Replacements in an antibody against a RelE/ParE family toxin

A tryptophan on one of the target's strands was the most distinctive residue of this site, offering a broad aromatic face in a patch that also held a phenylalanine and a leucine. The target was a type II toxin-antitoxin system RelE/ParE family toxin from an unclassified Reichenbachiella, possibly a single domain of it, and the binder was an antibody Fv. All structures and outcomes here were computed, and none was tested by experiment.

Target sequence: MALQVNWSPLAQDKRKSILAFWIENNGDHSYSLKFNSLFKEATTQLSKFPYIGRPSDIPGVRIKIVRDYLLFYEDTKFTIEILTIWDSRQDPTNLKIDS

Starting heavy (VH) and light (VL) chains: VH: QVQLVQSGAEMKKPGSSVKVSCKASGGSINIGGIDWVRQAPGQGLEWMGGITPVIDRIKYAEKFQGRLTITADRATNTAYMELSSLRFEDTAIYYCARLIRVSDSPEDSPYWGQGTLVTVSS VL: DIVMTQSPLSLPVTPGEPASISCRSNQSLLRPDGKSYLNWYLQRPGQSPQVLIYFGFKRAPGVPDRFSGSGSGTDFTLKISRVEAEDVGVYYCMQNVQYPFTFGPGTKVDIK

Predicted starting complex, target first:
């Protein structure tokens, strides 16, 4: 049974900024479309397997790695809440995630 | 290596406020966040609260709710705690620390500041 | 709040001998990911705490392999296979499975 995926306002803003960055950086939509597809694939996977994200010390919060991006999320009885997306390249010394 | 440097010792009177700073170097406070832990003379460690900027979260221990304010200044990479309505029992060493790991890497160890002694006396 | 207890509260040791410290919680520290959210810290005299062990078993970088952690759920043990003089101080366990984060009362390790 798949959980409903909800995106917080912060996560929505981050997603929009990431997609806009790739349009500006590449001059076309190819990477933007690719990352949009990767985020959809990741959140669909989380909706079915909410515990596959890496642990964090933040209570209730797990992290799903999508290329160089980290999706911070929580699960509830009925939902997956996407809390934010973090670009690991912005500060790699503070946010290193391993399997 | 991330390093946390705290402001100096404070002498305060009952009823006043104290603000302690915690400046991080070698890493950003936006990602790892900062927790505040105090230790009264001869006593154990007590978590007071923490800020986790990556998910826009601030948490306070119930006993400090209403007296404690935790903030962060991203431009200076500095976190602050302010404790108001000081009492004699608030005399303690106040530590900032990274208690929240967001990776499994062995290199992502928690770090503690050097501590700030706050003495509350008449 | 999760209550953390430790035993013994005071542990006199002889250098070269093993030592063992117990930590217990009144609620499970185990999350569905199969990990227990229990850390061990050492506070040497006059110093800030330093982390020794994560998740009840994983040594932090630079921590000697004479330190080992075991246990799961509610019962945890920190072992020192051969105590050295530099190991004196107060050992704390802490849970970060839920807010508020809580520490055990500490175990003071001293040389006999």
């Amino acid at each position: 049974m798949a959980l409903q995926v909800n995106w917080s306002p912060l996560a929505q803003d981050k997603r929009k900024s990431i997609l806009a960055f790739w349009i500006e950086n590449n001059g076309d939509h190819s990477y933007s479309l690719k990352f949009n597809s990767l985020f959809k694939e990741a959140t669909t996977q989380l909706s079915k397997f909410p515990y596959i994200g890496r642990p964090s010390d933040i209570p209730g919060v797990r992290i799903k790695i999508v290329r160089d991006y980290l999706l911070f999320y929580e699960d509830t009885k009925f939902t997956i809440e996407i809390l934010t997306i973090w670009d690991s390249r912005q500060d790699p010394t503070n946010l290193k995630i391993d399997s | 290596q991330v390093q946390l440097v705290q402001s100096g010792a404070e002498m305060k009177k009952p009823g006043s406020s104290v603000k302690v700073s915690c400046k991080a170097s070698g890493g950003s406070i936006n990602i790892g966040g900062i927790d505040w832990v105090r230790q009264a003379p001869g006593q154990g460690l007590e978590w007071m609260g923490g800020i986790t900027p990556v998910i826009d979260r601030i948490k306070y221990a119930e006993k400090f709710q209403g007296r404690l304010t935790i903030t962060a200044d991203r431009a200076t990479n500095t976190a602050y705690m302010e404790l108001s309505s000081l009492r004699f029992e608030d005399t303690a060493i106040y530590y900032c620390a990274r208690l929240i790991r967001v990776s499994d890497s062995p290199e992502d160890s928690p770090y503690w500041g050097q501590g700030t002694l706050v003495t509350v006396s008449s | 709040d999760i209550v953390m207890t430790q035993s013994p509260l005071s542990l006199p040791v002889t250098p070269g001998e093993p030592a063992s410290i117990s930590c217990r919680s009144n609620q499970s520290l185990l999350r569905p990911d199969g990990k227990s959210y229990l850390n061990w810290y050492l506070q040497r005299p006059g110093q800030s705490p330093q982390v020794l062990i994560y998740f009840g078993f994983k040594r932090a970088p630079g921590v000697p392999d004479r330190f080992s952690g075991s246990g799961s759920g509610t019962d945890f043990t920190l072992k020192i296979s051969r105590v050295e003089a530099e190991d004196v101080g107060v050992y704390y366990c802490m849970q970060n499975v839920q807010y508020p984060f809580t520490f055990g009362p500490g175990t003071k390790v001293d040389i006999k």

Numbering runs sequentially along each chain and follows no antibody scheme. In the starting model, heavy Ile31 and Val54 lay against that tryptophan, target Trp86, while heavy CDR-H3 and the light chain met the target loop from Pro55 to Pro59. Each mutant was made from, and compared with, the best design so far, called the working design.

1. Heavy Gly27Gln/Ile31Leu/Ile55Lys yielded a much looser predicted binder. Heavy Gly27 had only grazed target Asn94, but heavy Ile31 had packed against target Trp86, Asn94 and Leu95, and heavy Ile55 against target Ile58, Phe72 and Leu83. The mutant could not be placed reliably, so its contacts were unknown. Bringing a charged lysine into a hydrophobic patch was a plausible cost, though the three replacements were not separated.

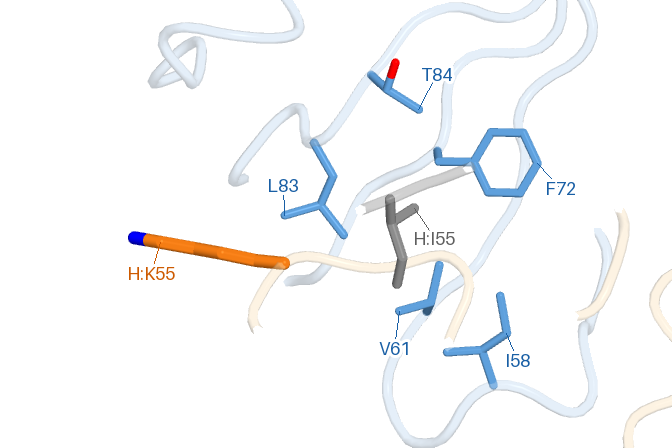
Heavy Ile55Lys is shown near target Ile58, Phe72 and Leu83, with the old side chain gray, the new one orange and target residues blue, as in all the close-ups. Each close-up shows one of several predicted models, with close polar atoms joined by dashes; the text follows the consensus of the predictions, so the two can differ.

2. In the light Asn96Lys mutant, predicted recognition of the target was improved. The asparagine, in CDR-L3, had only brushed target Asp57 and Pro59. The longer, positively charged lysine packed against target Asp57 and formed a salt bridge with it, which probably explained the gain. This mutant became the working design.

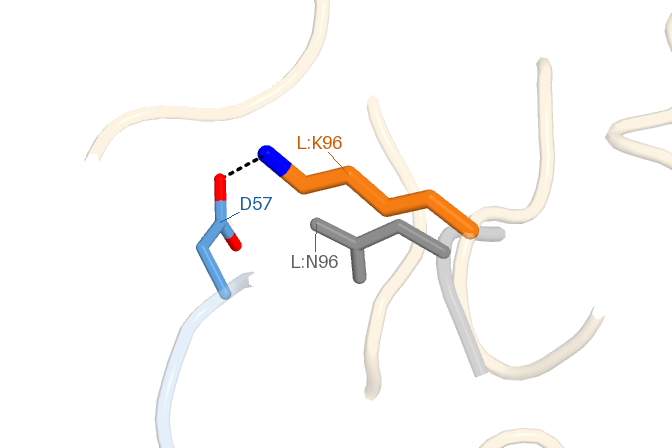
Light Asn96Lys is shown with target Asp57.

3. The predicted effect of heavy Thr52Trp/Ile55Met/Asp108Leu on binding was strongly detrimental. Heavy Thr52 and Ile55, both in CDR-H2, had shared target Ile58, whereas heavy Asp108 had made no lasting contact. No dependable pose emerged. Tryptophan may have been too large for the threonine's space, and flexible methionine may have fitted less well than branched isoleucine.

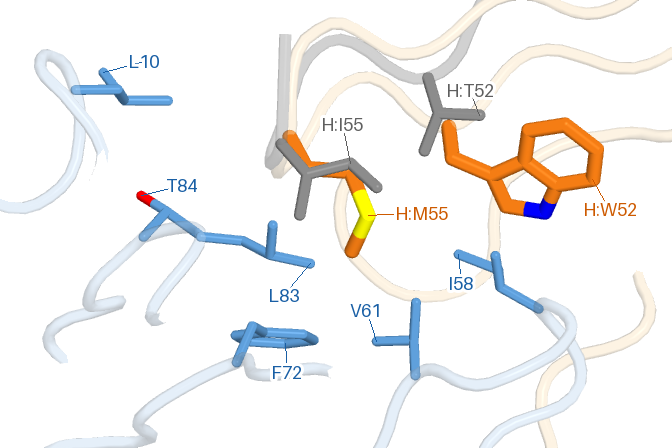
Heavy Ile55Met and Thr52Trp are shown near target Ile58, Phe72 and Leu83.

4. Prediction placed heavy Ser28Leu/Val54Ser/Ile55Phe far below the working design. Heavy Ser28 had been at the fringe, near target Asn94, while heavy Val54 had covered target Phe72 and Trp86. Again the pose was uncertain. Serine offered less hydrophobic surface than valine, and phenylalanine may have crowded the patch. Charged, flexible and aromatic substitutes for heavy Ile55 had now all accompanied large losses, suggesting a need for its particular shape, although each came with other replacements.

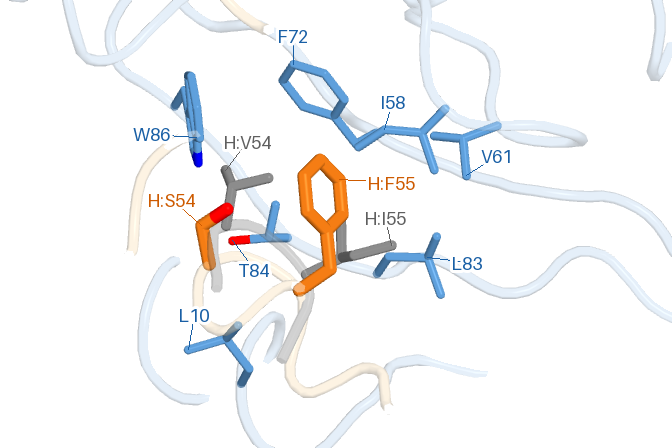
Heavy Ile55Phe and Val54Ser are shown near target Ile58, Phe72, Leu83 and Trp86.

5. Heavy Val102Tyr/Asp108Ser with light Tyr99Trp was expected to weaken binding. Heavy Val102 had packed on target Ile58 and Leu95. The tyrosine instead lay along target Asn94 to Lys96, hydrogen bonding to the backbone of Asn94 and Leu95. Heavy Ser108 grazed target Asn94, heavy Arg98 gained a hydrogen bond to it, and light Trp99 reached target Ile58 as well as Pro59. Heavy Ser103, however, lost target Leu95. The added contacts did not account for the decline, and perhaps the original packing fitted better.

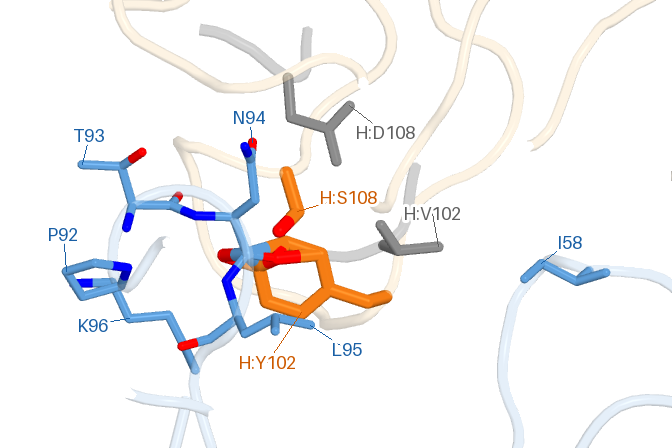
Heavy Val102Tyr and Asp108Ser are shown near target Ile58, Asn94, Leu95 and Lys96.

6. Light Val97Leu against the working design was roughly a tie in predicted binding. Either side chain made only glancing contact with target Pro59, so an extra carbon had little to act on. Elsewhere, heavy Arg101 gained a backbone-to-backbone hydrogen bond with target Asp57 and light Pro32 met target Tyr51, while light Arg31 lost its hydrogen bond to the backbone of target Ser56. The working design was unchanged.

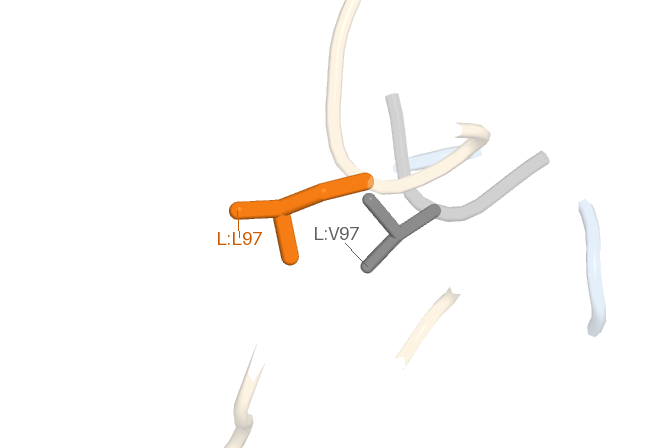
Light Val97Leu is shown, with no target residue close enough to draw.

7. Heavy Ile31Ser/Arg57Ile with light Phe101Trp yielded a far weaker binder in the prediction. Three contacts were altered at once: heavy Ile31 on target Trp86 and Asn94, the salt bridge from heavy Arg57 to target Glu74, and light Phe101 on target Pro59. The mutant had no trustworthy pose. Serine offered little cover for a tryptophan and isoleucine could not pair with a carboxylate, so several causes were possible.

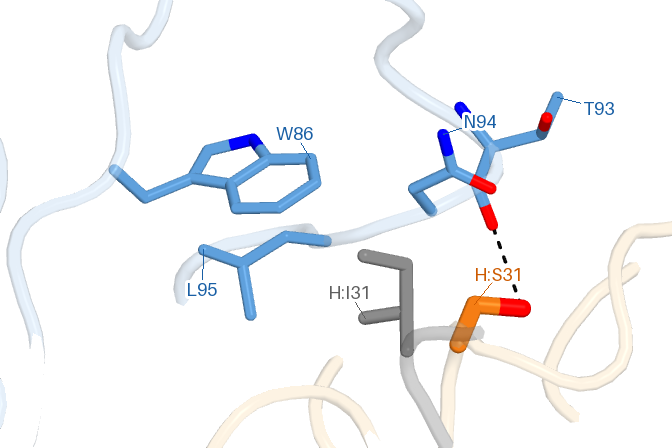
Heavy Ile31Ser is shown near target Trp86, Asn94 and Leu95.

8. In the heavy Gly32Tyr/Asp56Glu/Asp104Ala mutant, modelled recognition was better than in the working design. Heavy position 32 had no steady contact before or after. Heavy Glu56, one carbon longer than aspartate, packed on target Leu10, previously only grazed. Heavy Asp104 had skimmed target Lys96 and Ile97, whereas the alanine made a backbone hydrogen bond to target Asp98, perhaps because a small, uncharged residue could approach that acid more closely. Heavy Ser103 lost its packing on target Leu95, as did light Lys96 on target Asp57. No one replacement could be credited, and all three were carried forward.

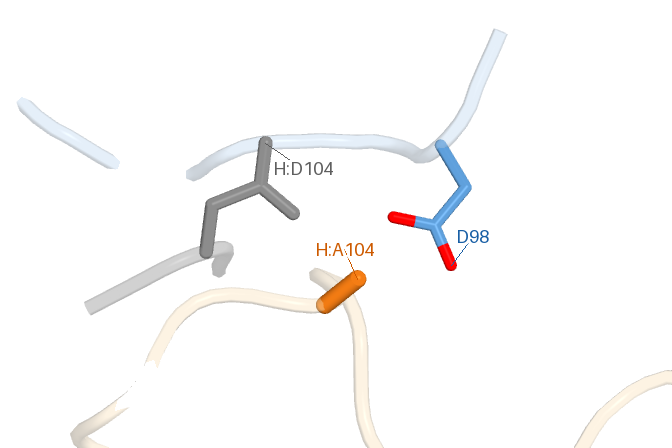
Heavy Asp104Ala is shown with target Asp98.

9. The computed effect of heavy Arg57His/Leu99Arg with light Phe55Leu on binding was severely unfavorable. Heavy Leu99 had made no steady contact, and light Phe55 had only skirted target Asp57 and Asp98. Heavy Arg57 had paired with target Glu74, a role that the shorter, mostly neutral histidine would fill poorly. With no reliable pose, disturbance of the antibody's own loops by the other replacements remained possible too.

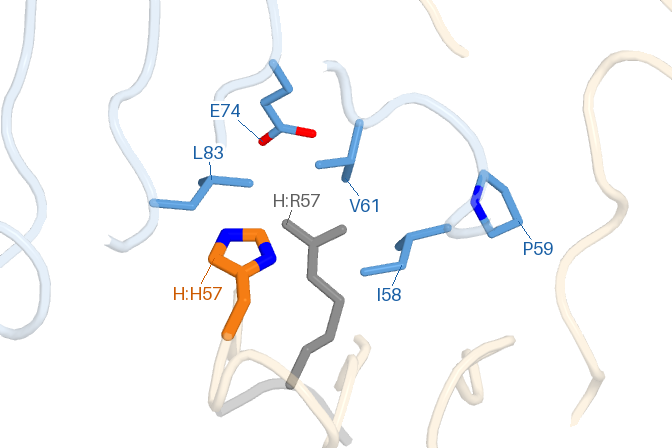
Heavy Arg57His is shown near target Pro59, Val61, Glu74 and Leu83.

10. Prediction placed heavy Pro53Leu with light Tyr37Thr/Val97Leu above the working design. Heavy position 53 had no steady contact in either form, light Thr37 gave up the tyrosine's faint contact with target Pro55 and Ser56, and light Leu97 still only grazed target Pro59. The gains lay elsewhere: heavy Ser103 recovered target Leu95, heavy Ala104 formed a backbone-to-backbone hydrogen bond with target Lys96, and light Arg31 packed on target Pro55. The benefit was therefore probably indirect, through the seating of the loops. All three were kept, although light Val97Leu alone had been neutral earlier.

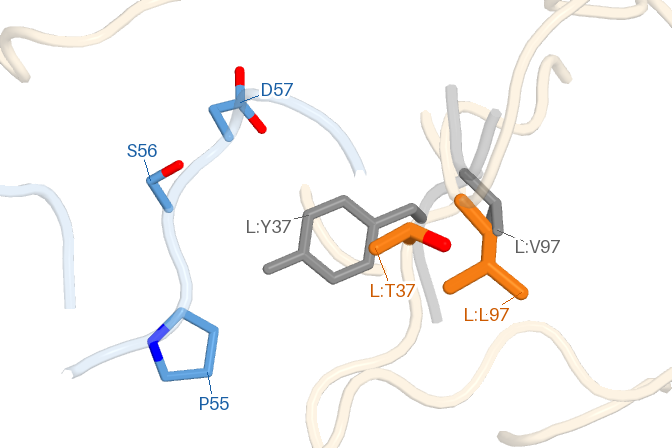
Light Val97Leu and Tyr37Thr are shown near target Pro55, Ser56 and Asp57.

11. Heavy Arg101Ala with light Asp33Asn/Tyr99Asn was expected to reduce binding. Heavy Ala101 kept the backbone hydrogen bond to target Asp57, and light Asn33 still packed on target Pro55. The visible loss was at light position 99, where asparagine scarcely reached the target Pro59 that tyrosine had covered. Aromatic rings pack well on proline, so this may have mattered, as may the removal of a positive charge near target Asp57.

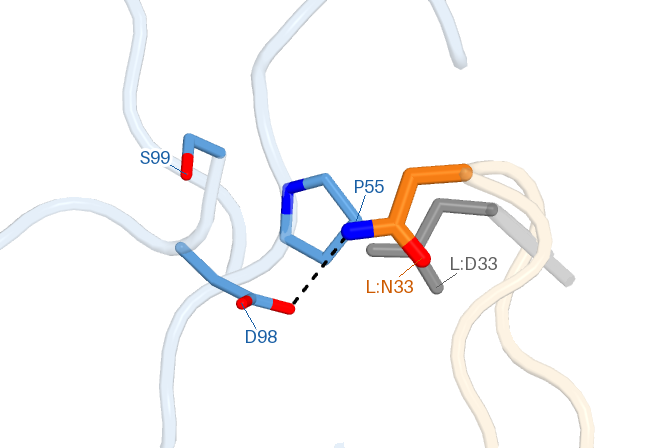
Light Asp33Asn is shown near target Pro55, Asp98 and Ser99.

12. Between heavy Ser28Thr/Val54Gln/Ser103Tyr and the working design, the predicted advantage went to the working design. Heavy Thr28 gained packing on target Thr93, but heavy Gln54 kept only target Trp86 and lost Phe72. Heavy Tyr103 met target Leu70 in place of Leu95, which heavy Val102 also lost. The new contacts apparently did not repay the lost hydrophobic ones. As with serine earlier, a polar residue at heavy position 54 accompanied a decline.

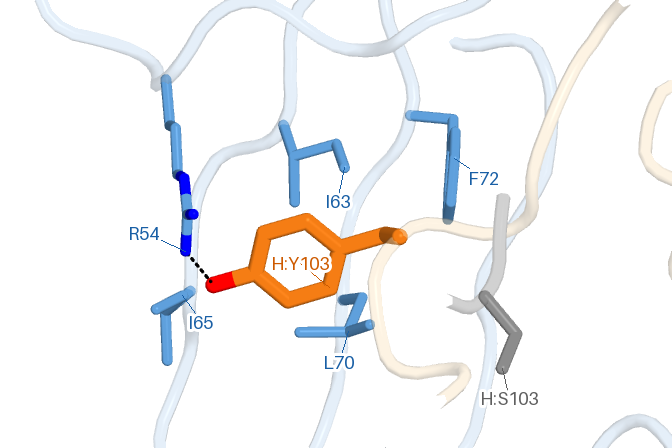
Heavy Ser103Tyr is shown near target Ile63, Ile65, Leu70 and Phe72.

13. Heavy Arg57Ile yielded a looser predicted binder. The salt bridge to target Glu74 disappeared, and the isoleucine found no steady contact in its place. This isolated replacement supported the inference that the position needed a long, positive side chain. The loss was milder than in mutant 7, suggesting that the other replacements there, or the earlier background, had also contributed.

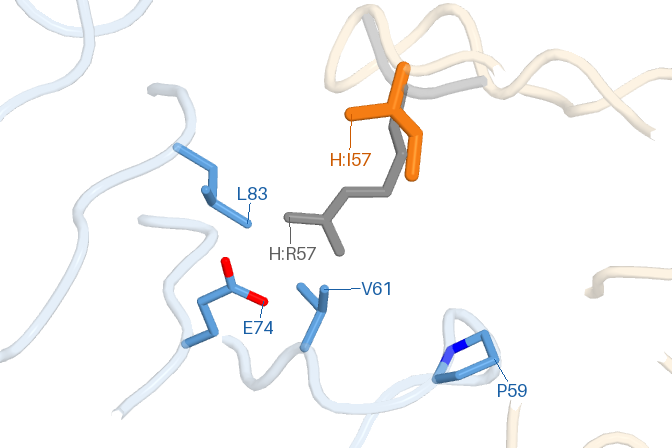
Heavy Arg57Ile is shown near target Pro59, Val61, Glu74 and Leu83.

14. In the mutant combining heavy Glu56Tyr with light Lys96His/Phe101Tyr, predicted recognition was poorer. The tyrosines preserved the packing on target Leu10 and Pro59, respectively, but light His96 lost the salt bridge and only brushed target Asp57 and Pro59. Light Arg31 took up a salt bridge with target Asp57, and heavy Ala104 packed on target Lys96. Meanwhile heavy Ile100, Arg101 and Val102 lost contacts with target Ile58, Asp57 and Phe72, in that order. Together with mutant 2, this pointed to the value of lysine at light position 96.

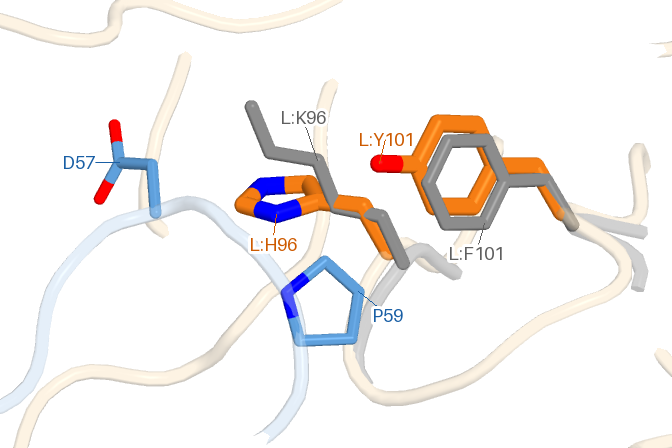
Light Lys96His and Phe101Tyr are shown with target Asp57 and Pro59.

15. The modelled effect of heavy Ile31Phe/Ala104Gln with light Arg31Phe on binding was detrimental. Heavy Phe31 kept target Trp86 but traded Thr93 and Leu95 for Leu70 and Phe72. Heavy Gln104 lost both the backbone bond to target Lys96 and the packing on target Asp98. Light Phe31 still lay on target Pro55 but made no hydrogen bond to the backbone of target Ser56. Any of these losses could have contributed.

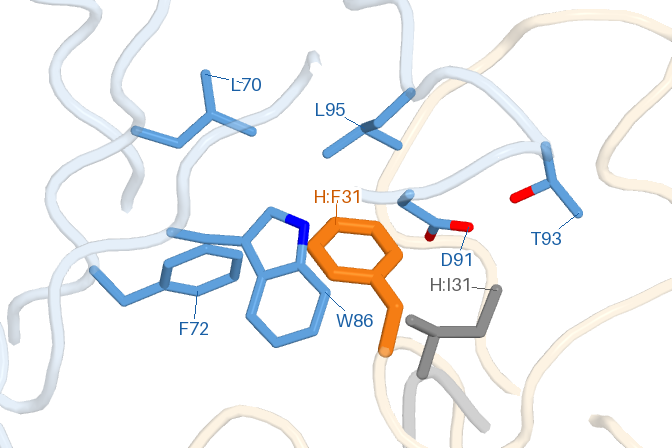
Heavy Ile31Phe is shown near target Leu70, Phe72, Trp86, Thr93 and Leu95.

The best design overall was mutant 10, which carried heavy Gly32Tyr/Pro53Leu/Asp56Glu/Asp104Ala and light Tyr37Thr/Asn96Lys/Val97Leu. Its interface was modelled with confidence, and it was predicted to bind far better than the starting antibody.

Final sequences: VH: QVQLVQSGAEMKKPGSSVKVSCKASGGSINIYGIDWVRQAPGQGLEWMGGITLVIERIKYAEKFQGRLTITADRATNTAYMELSSLRFEDTAIYYCARLIRVSASPEDSPYWGQGTLVTVSS VL: DIVMTQSPLSLPVTPGEPASISCRSNQSLLRPDGKSTLNWYLQRPGQSPQVLIYFGFKRAPGVPDRFSGSGSGTDFTLKISRVEAEDVGVYYCMQKLQYPFTFGPGTKVDIK

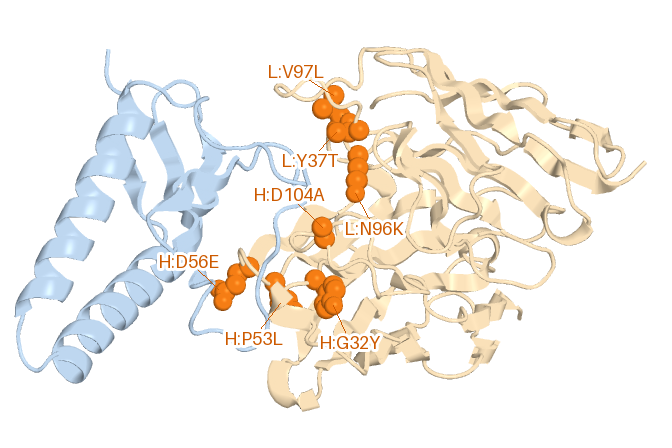
The whole final complex is shown with the target pale blue, the binder pale orange and the side chains that differ from the start as orange spheres.

The predictions favored compact, branched side chains on the target's hydrophobic surface of Ile58, Phe72, Leu83, Trp86 and Leu95, supplied by heavy Ile31, Thr52, Val54, Ile55, Ile100 and Val102. They also favored long positive partners for two acids, light Lys96 for target Asp57 and heavy Arg57 for target Glu74, and these two had the support of single replacements. Less directly, they favored keeping light Tyr99 and Phe101 on target Pro59, light Arg31 at the backbone of target Ser56, and heavy Glu56 on target Leu10, with small residues at heavy positions 103 and 104 along target Leu95 to Asp98. They disfavored losing either salt bridge and, on the evidence of combined replacements, changing heavy Ile55 or putting polar or bulky side chains in place of its branched neighbors at the interface.